Antibody variants against an archaeal molybdopterin synthase catalytic subunit

A helical surface crowded with lysine, arginine and glutamate poses an awkward problem for a binder: charges of both signs lie close together, and covering any of them means displacing its water. This site on the molybdopterin synthase catalytic subunit from Archaea was such a surface, with only a few nonpolar or aromatic side chains among the charged ones.

Target sequence: MIRVSNEDFNIDVETKALLKNHPEIGGLVNFVGVVRNVGYNKGVEKEAEFIEFECYEQMASKKLEELKNRAIEKFNIIDATLIHRIGTLKVGDNIVLIVVGAKHRKEAFLACEYLIDSLKEEVPIWKKEFSKDGSYWVEQH

Starting antibody Fv: VH: QVQLVQSGAEVKKPGASVKVSCKAFGYNFTKYDIHWVRQAPGQGLEWVGWIYPHAGVTNYAQKFQGRVTMTRDTSISTAYMELSRLRSDDTAVYYCAREEYIVLYFGIWGQGTMVTVSS VL: DIQMTQSPSSVSASVGDRVTIACRASESISDQLNWYQQRPGKAPQLLIYAASNLHSGVPSRFSGSGSGTDFTLTINSLQPEDFATYYCQQRKRLSITFGGGTKLEIK

In silico complex, binder last:
């Protein structure tokens, strides 16, 4: 399942949904990205206040689906769920959820790592990080 | 500066094995799939397989299943292809190529390694 | 495996001619097709990626089109340096396949 949304996600709900659809899963890995209290502005570390995420939702969803299908083929996993939030997020808020289901744990870990690394490089989601001193910057996520 | 450099030409007898190396320069070796593609004299390109160097995960063309092994040594940024039980129709130039992970094409090719199998 | 059928296997043409090379996939590959040029004695080089996008430094006389199962490579004004063999390659699956090649001979 792929979702790009303003709304938060529930890790337990998404995990159980994947398991219900695939009783052959023997290993499951979750990755949750969260907003840290530290960001970087022009290479200088600053105390972060909040982050804004923006994208073209249809294009981001298409790229996430392509990435999911590639990881299934590459690592022979059973399925994955990829959810990325957009809009304004505060320190401690969830950003992204990846749930990977596989027969065994090794491919689940490998695929999960591949998915988060590739998401940051291939999916056109931009972030604007706001420091507590009022400065901000824009970069592709 | 990004380049792939392959080991030298090999002459082998039928039934032997050959191991071709492909050393990567100028980029993070572990992040990009390395593909092996061969070309028999006067013939087209034939895909042999790929390796994902970070994890050592491989995928081989069905024709080569059971005869090919792809490995890597990340400490020296080198990929290897070993082909066993050689026969005369394995005579070919063997290329390694780096797959670009955003657009998924072969942007960087090694110079090729001629493997000759003759009795 | 996705079979890639390339036609013609060879073509002879004159400088200035328009040449079209066809590539057909055995199932839909969307736009996931690349074209390579190979000069004698050299490794292949990318010409076109994702069906229609020219690789950096490729002359504008080259163009690609198609989607799904049927693709074409076109050279609009053939030059002497275009003497080479051309290969299509599908990238829909991680198990890669190439077309059989088209040898372009200039007369």

All structures and binding effects described here were computed, and none was measured. Residues are numbered sequentially along each chain, without an antibody numbering scheme, and antibody positions are labelled VH or VL.

In the starting model, VH D33, W50 and Y52 gathered around target K74, while VH H54, A55 and V57 met target E113, L110 and F75, respectively. VH L104 and VL L94 rested against target R70. A script made each mutant from the template, meaning the best design up to that point.

1. VL Q32F replaced a CDR-L1 glutamine that had no lasting contact with the target. The substitution was predicted to diminish binding, and the starting design remained the template. The mutant could not be placed reliably on the target, so the contacts offered no explanation.

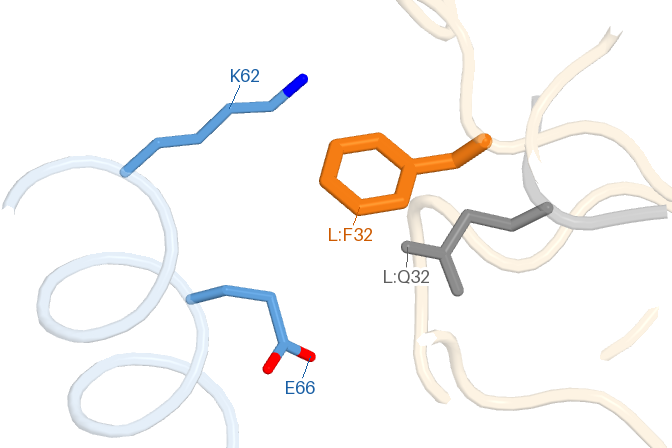
VL Q32F near target K62 and E66, with the old side chain in gray, the new one in orange and target residues in blue. Here and below, any dashes link polar atoms that lie close in one sampled model; the discussion ignores those that don't recur across predictions.

2. VH W50D changed a CDR-H2 tryptophan that lay against target K74. This was predicted to destabilize the complex and was not kept. The resulting arrangement was uncertain. Although aspartate can pair with lysine, it probably could not replace the broad ring that covered the lysine's hydrocarbon stem.

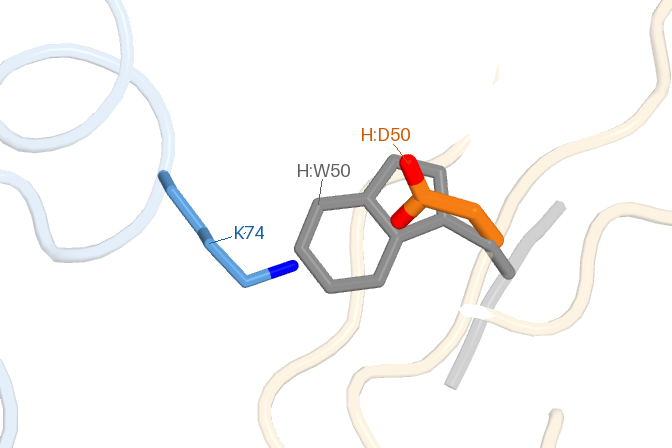
VH W50D beside target K74.

3. VH D33M put methionine in place of the CDR-H1 aspartate that formed a salt bridge with target K74. The change was expected to reduce affinity, so aspartate stayed. No dependable binding geometry emerged, but the loss of the lysine's charge partner was a likely cause.

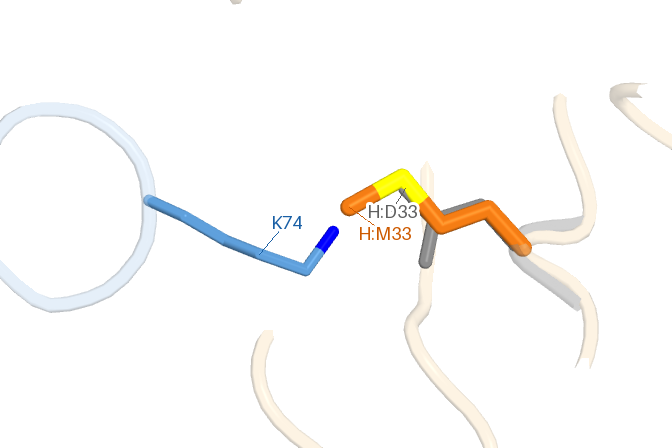
VH D33M, laid onto the template's pose, with target K74.

4. VL L94Y altered a CDR-L3 leucine that nestled against target R70, E73 and K74 and made a backbone hydrogen bond to E73. Tyrosine was predicted to diminish binding and was dropped. Its contacts could not be assigned with confidence; the larger, flat ring may have fitted poorly among these long side chains.

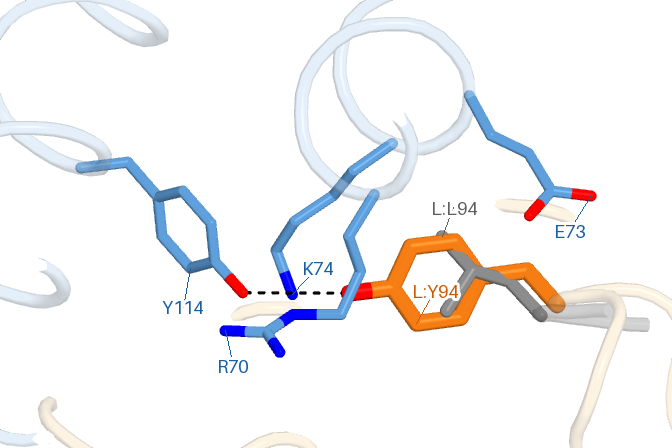
VL L94Y among target R70, E73, K74 and Y114.

5. VH Y101G removed a CDR-H3 ring that leaned on target E121. This substitution was predicted to boost binding, and the mutant became the template. Glycine only grazed target E122, while VL D31 gained a salt bridge with target K62 and also came near the like charge of target E66. A smaller, more flexible residue may have let the antibody settle differently against the helices.

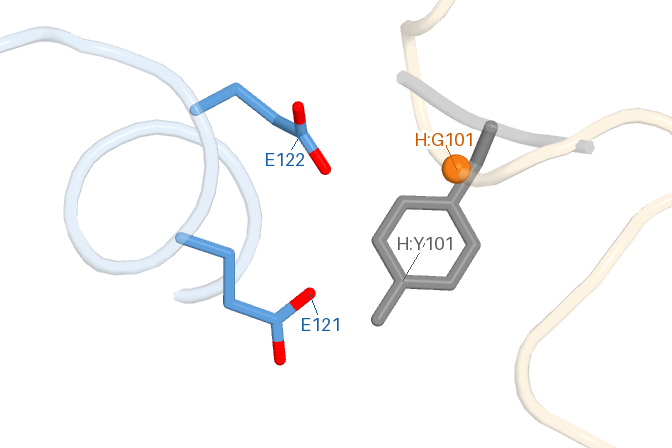
VH Y101G with target E121 and E122.

6. VL R91G took away a CDR-L3 arginine that sat close to another positive charge, target R70. The change was predicted to stabilize the complex and was carried forward. Glycine made only marginal contact with that target arginine, so the benefit probably came from relief of charge repulsion, and perhaps of crowding.

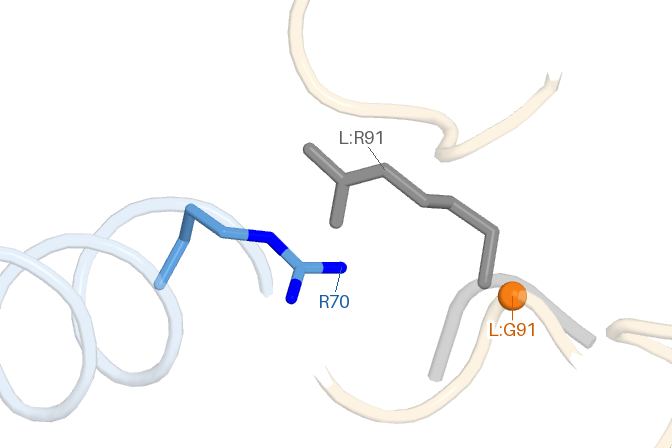
VL R91G next to target R70.

7. VH D33H exchanged the aspartate paired with target K74 for histidine. Reduced affinity was expected, and the template was unchanged. Histidine hydrogen-bonded to target K74 and pressed against it and target Y114. Elsewhere, VH E99 gained a salt bridge with the lysine, VH Y52 lost contact with it, and VL G91 and K92 gained backbone hydrogen bonds to target R70. These additions apparently did not make up for a well-placed carboxylate, consistent with the methionine result.

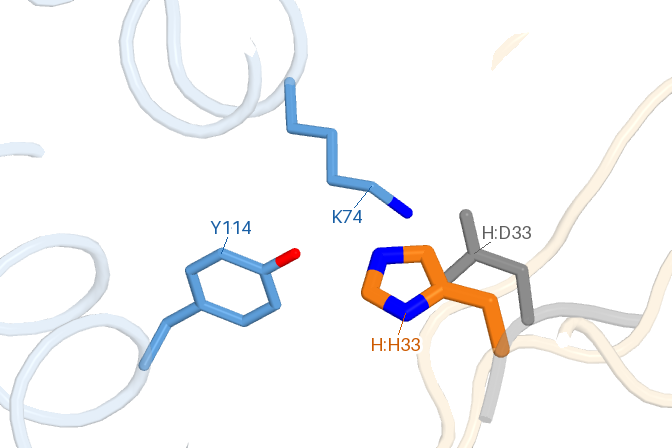
VH D33H with target K74 and Y114.

8. VL S95Y enlarged a CDR-L3 serine that only brushed target E73. Predicted binding was about the same, and serine was retained. Tyrosine touched the glutamate just as lightly, suggesting that its extra bulk lay outside the interface.

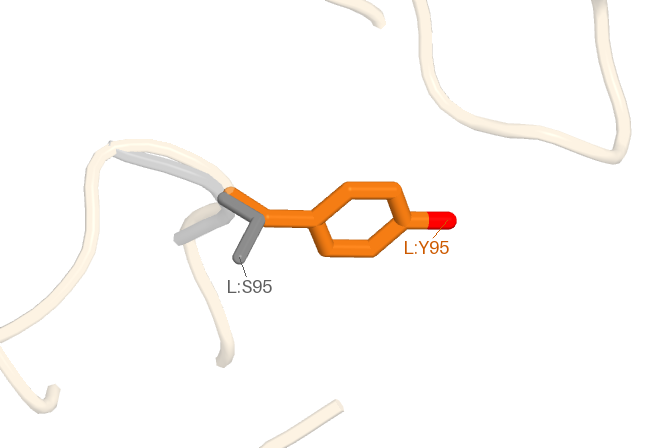
VL S95Y, with no target residue close enough to be drawn.

9. VH Y52L replaced a CDR-H2 tyrosine that covered target K74 and F75. The complex was predicted to be about as stable as before, so the template kept tyrosine. Leucine held only the contact with target F75, and VL L94 lost its packing against target R70. Meanwhile, VH E99 formed a salt bridge with target K74, and VL G91 and K92 formed backbone hydrogen bonds to target R70. Gains and losses may have cancelled.

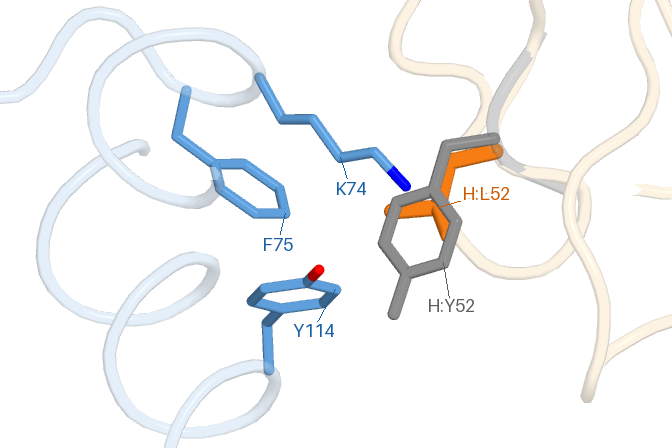
VH Y52L near target K74, F75 and Y114.

10. VL L94D introduced a carboxylate where leucine lay across target R70, E73 and K74. It was predicted to destabilize the complex severely and was discarded. Modelling gave no trustworthy placement. Despite the nearby positive charges, aspartate probably sacrificed nonpolar contact, was costly to strip of water, and may have repelled target E73.

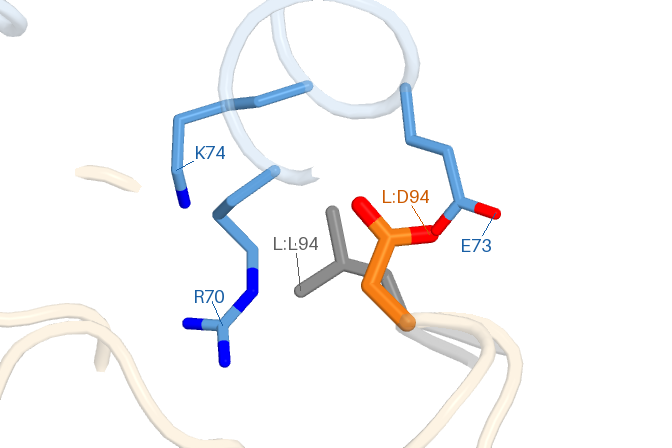
VL L94D with target R70, E73 and K74.

11. VL L94H substituted histidine for the same leucine, in contact with target R70, E73 and K74. A large reduction in affinity was expected, and leucine again stayed. The new contacts were unresolved. Together with tyrosine and aspartate, this polar ring suggested that the position needed leucine's aliphatic character and shape.

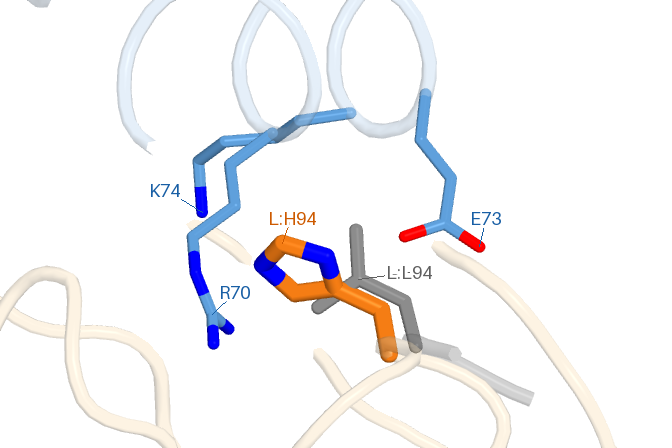
VL L94H alongside target R70, E73 and K74.

12. VH I102N changed a CDR-H3 isoleucine that, in this template, sat against target L67 and E122 and made a backbone hydrogen bond to target R70. Asparagine was predicted to diminish binding sharply and was not adopted. The mutant had no well-defined position on the target. A polar amide likely made a poor replacement for a hydrophobic anchor of the loop.

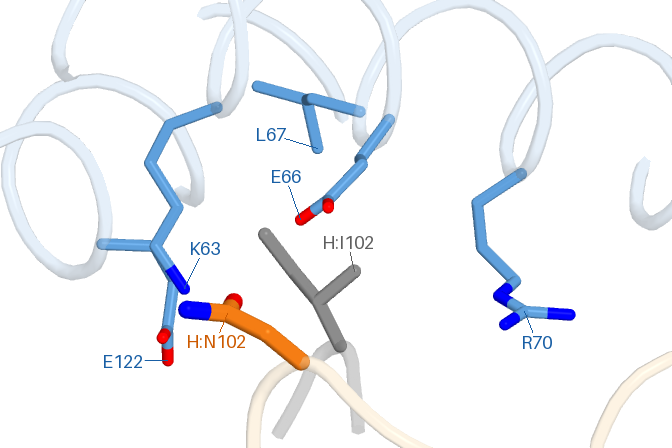
VH I102N, laid onto the template's pose, with target K63, E66, L67, R70 and E122.

13. VH V57I lengthened a CDR-H2 valine that touched target F75. The substitution was expected to enhance affinity and entered the template. Isoleucine met the same ring, and its extra carbon probably filled the space more snugly while preserving valine's branched shape.

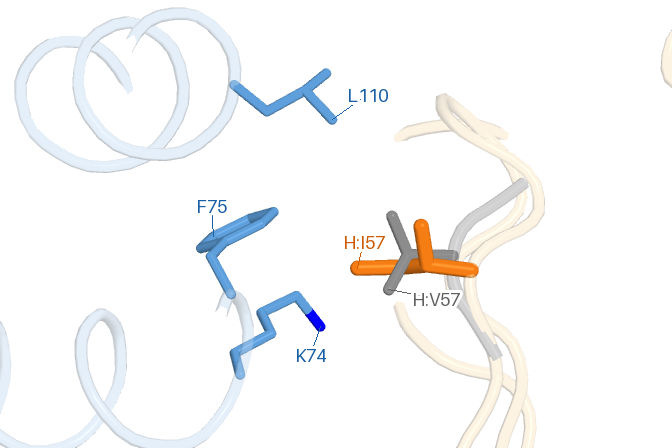
VH V57I near target K74, F75 and L110.

14. VL S95P placed proline at the serine that lightly contacted target E73. Strong destabilization of the complex was predicted, and the mutant was set aside. No reliable model of its interface was obtained. Since tyrosine had been tolerated, the likely problem was the backbone: proline restricts its geometry and removes an amide hydrogen, here directly beside VL L94.

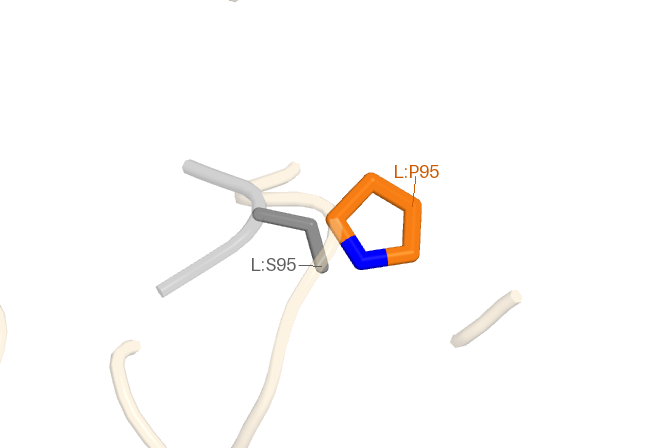
VL S95P, with no target residue within drawing distance.

15. VH E99A trimmed a CDR-H3 glutamate that had no persistent target contact in the template. Alanine was predicted to boost binding and was kept. It made no consistent contact either, leaving the gain unexplained by the interface contacts. One possibility was that it removed a partly buried, poorly paired charge.

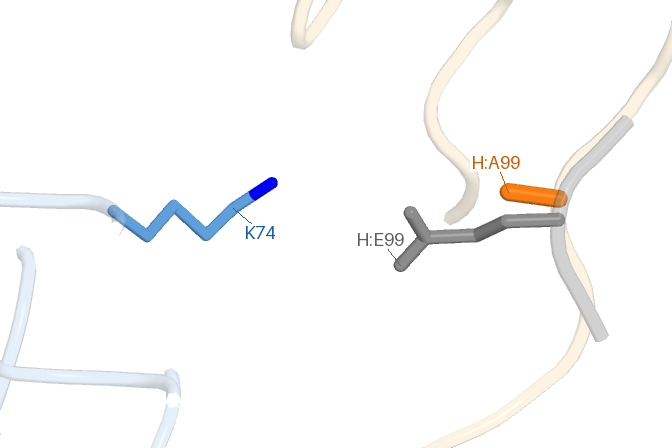
VH E99A with target K74.

16. VL Q32F was made again, now in a template where the glutamine hydrogen-bonded to target E66. This time it was predicted to stabilize the complex, and it was carried forward. Phenylalanine lay against that glutamate. The contrast with mutant 1 suggested that the intervening substitutions had positioned CDR-L1 where a ring could find a surface to rest on.

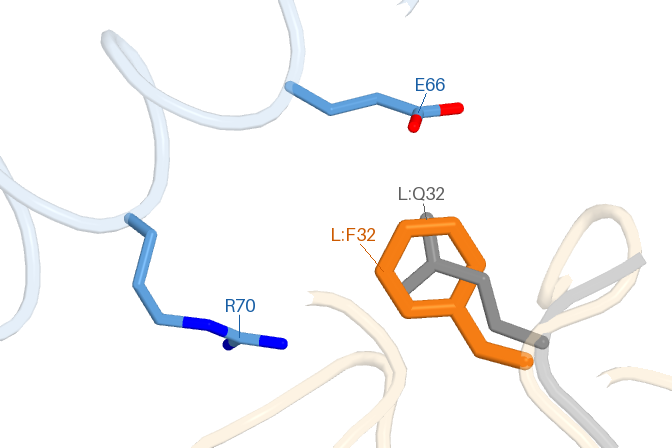
VL Q32F beside target E66 and R70.

17. VL R93K changed a CDR-L3 arginine that had formed a salt bridge with target E73 at the start but now only skimmed target R70 and E73. Affinity was expected to stay about the same, and the template kept arginine. Lysine made the same faint contacts, as seemed reasonable for a charge-preserving swap at a loosely engaged position.

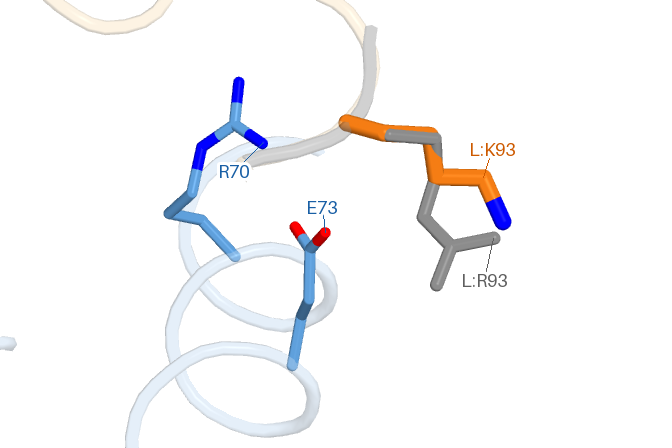
VL R93K near target R70 and E73.

The best design overall was mutant 16, which combined VH V57I, E99A and Y101G with VL Q32F and R91G. Together these were predicted to boost binding greatly over the starting design, and the interface was modelled with confidence.

Final antibody Fv: VH: QVQLVQSGAEVKKPGASVKVSCKAFGYNFTKYDIHWVRQAPGQGLEWVGWIYPHAGITNYAQKFQGRVTMTRDTSISTAYMELSRLRSDDTAVYYCARAEGIVLYFGIWGQGTMVTVSS VL: DIQMTQSPSSVSASVGDRVTIACRASESISDFLNWYQQRPGKAPQLLIYAASNLHSGVPSRFSGSGSGTDFTLTINSLQPEDFATYYCQQGKRLSITFGGGTKLEIK

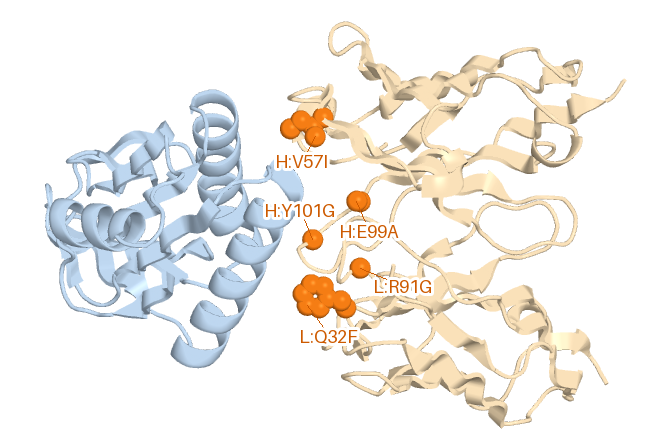
The whole final complex, with the target in pale blue, the antibody in pale orange and side chains that differ from the start as orange spheres.

For so charged a site, the predictions favored a good deal of nonpolar contact. Leucine at VL 94 lay across target R70, E73 and K74, and isoleucine at VH 102 ended against target K63, E66 and E122. Isoleucine was preferred to valine at VH 57, beside target F75, while VH 52 accepted tyrosine or leucine. Phenylalanine at VL 32 was favored only in the later template, where the position already reached target E66. Tryptophan was preferred to aspartate at VH 50 in the starting design, although its contact did not persist in the final model.

Among polar contacts, the predictions favored aspartate at VH 33, paired with target K74. The final model also had VH H54 hydrogen-bonded to target E113, an untested contact, and backbone hydrogen bonds from VH I102, VL G91 and VL K92 to target R70. Small residues were preferred at VH 99, VH 101 and VL 91. The predictions argued against a positive charge at VL 91, a neutral residue at VH 33, polar replacements at VL 94 or VH 102, and proline at VL 95.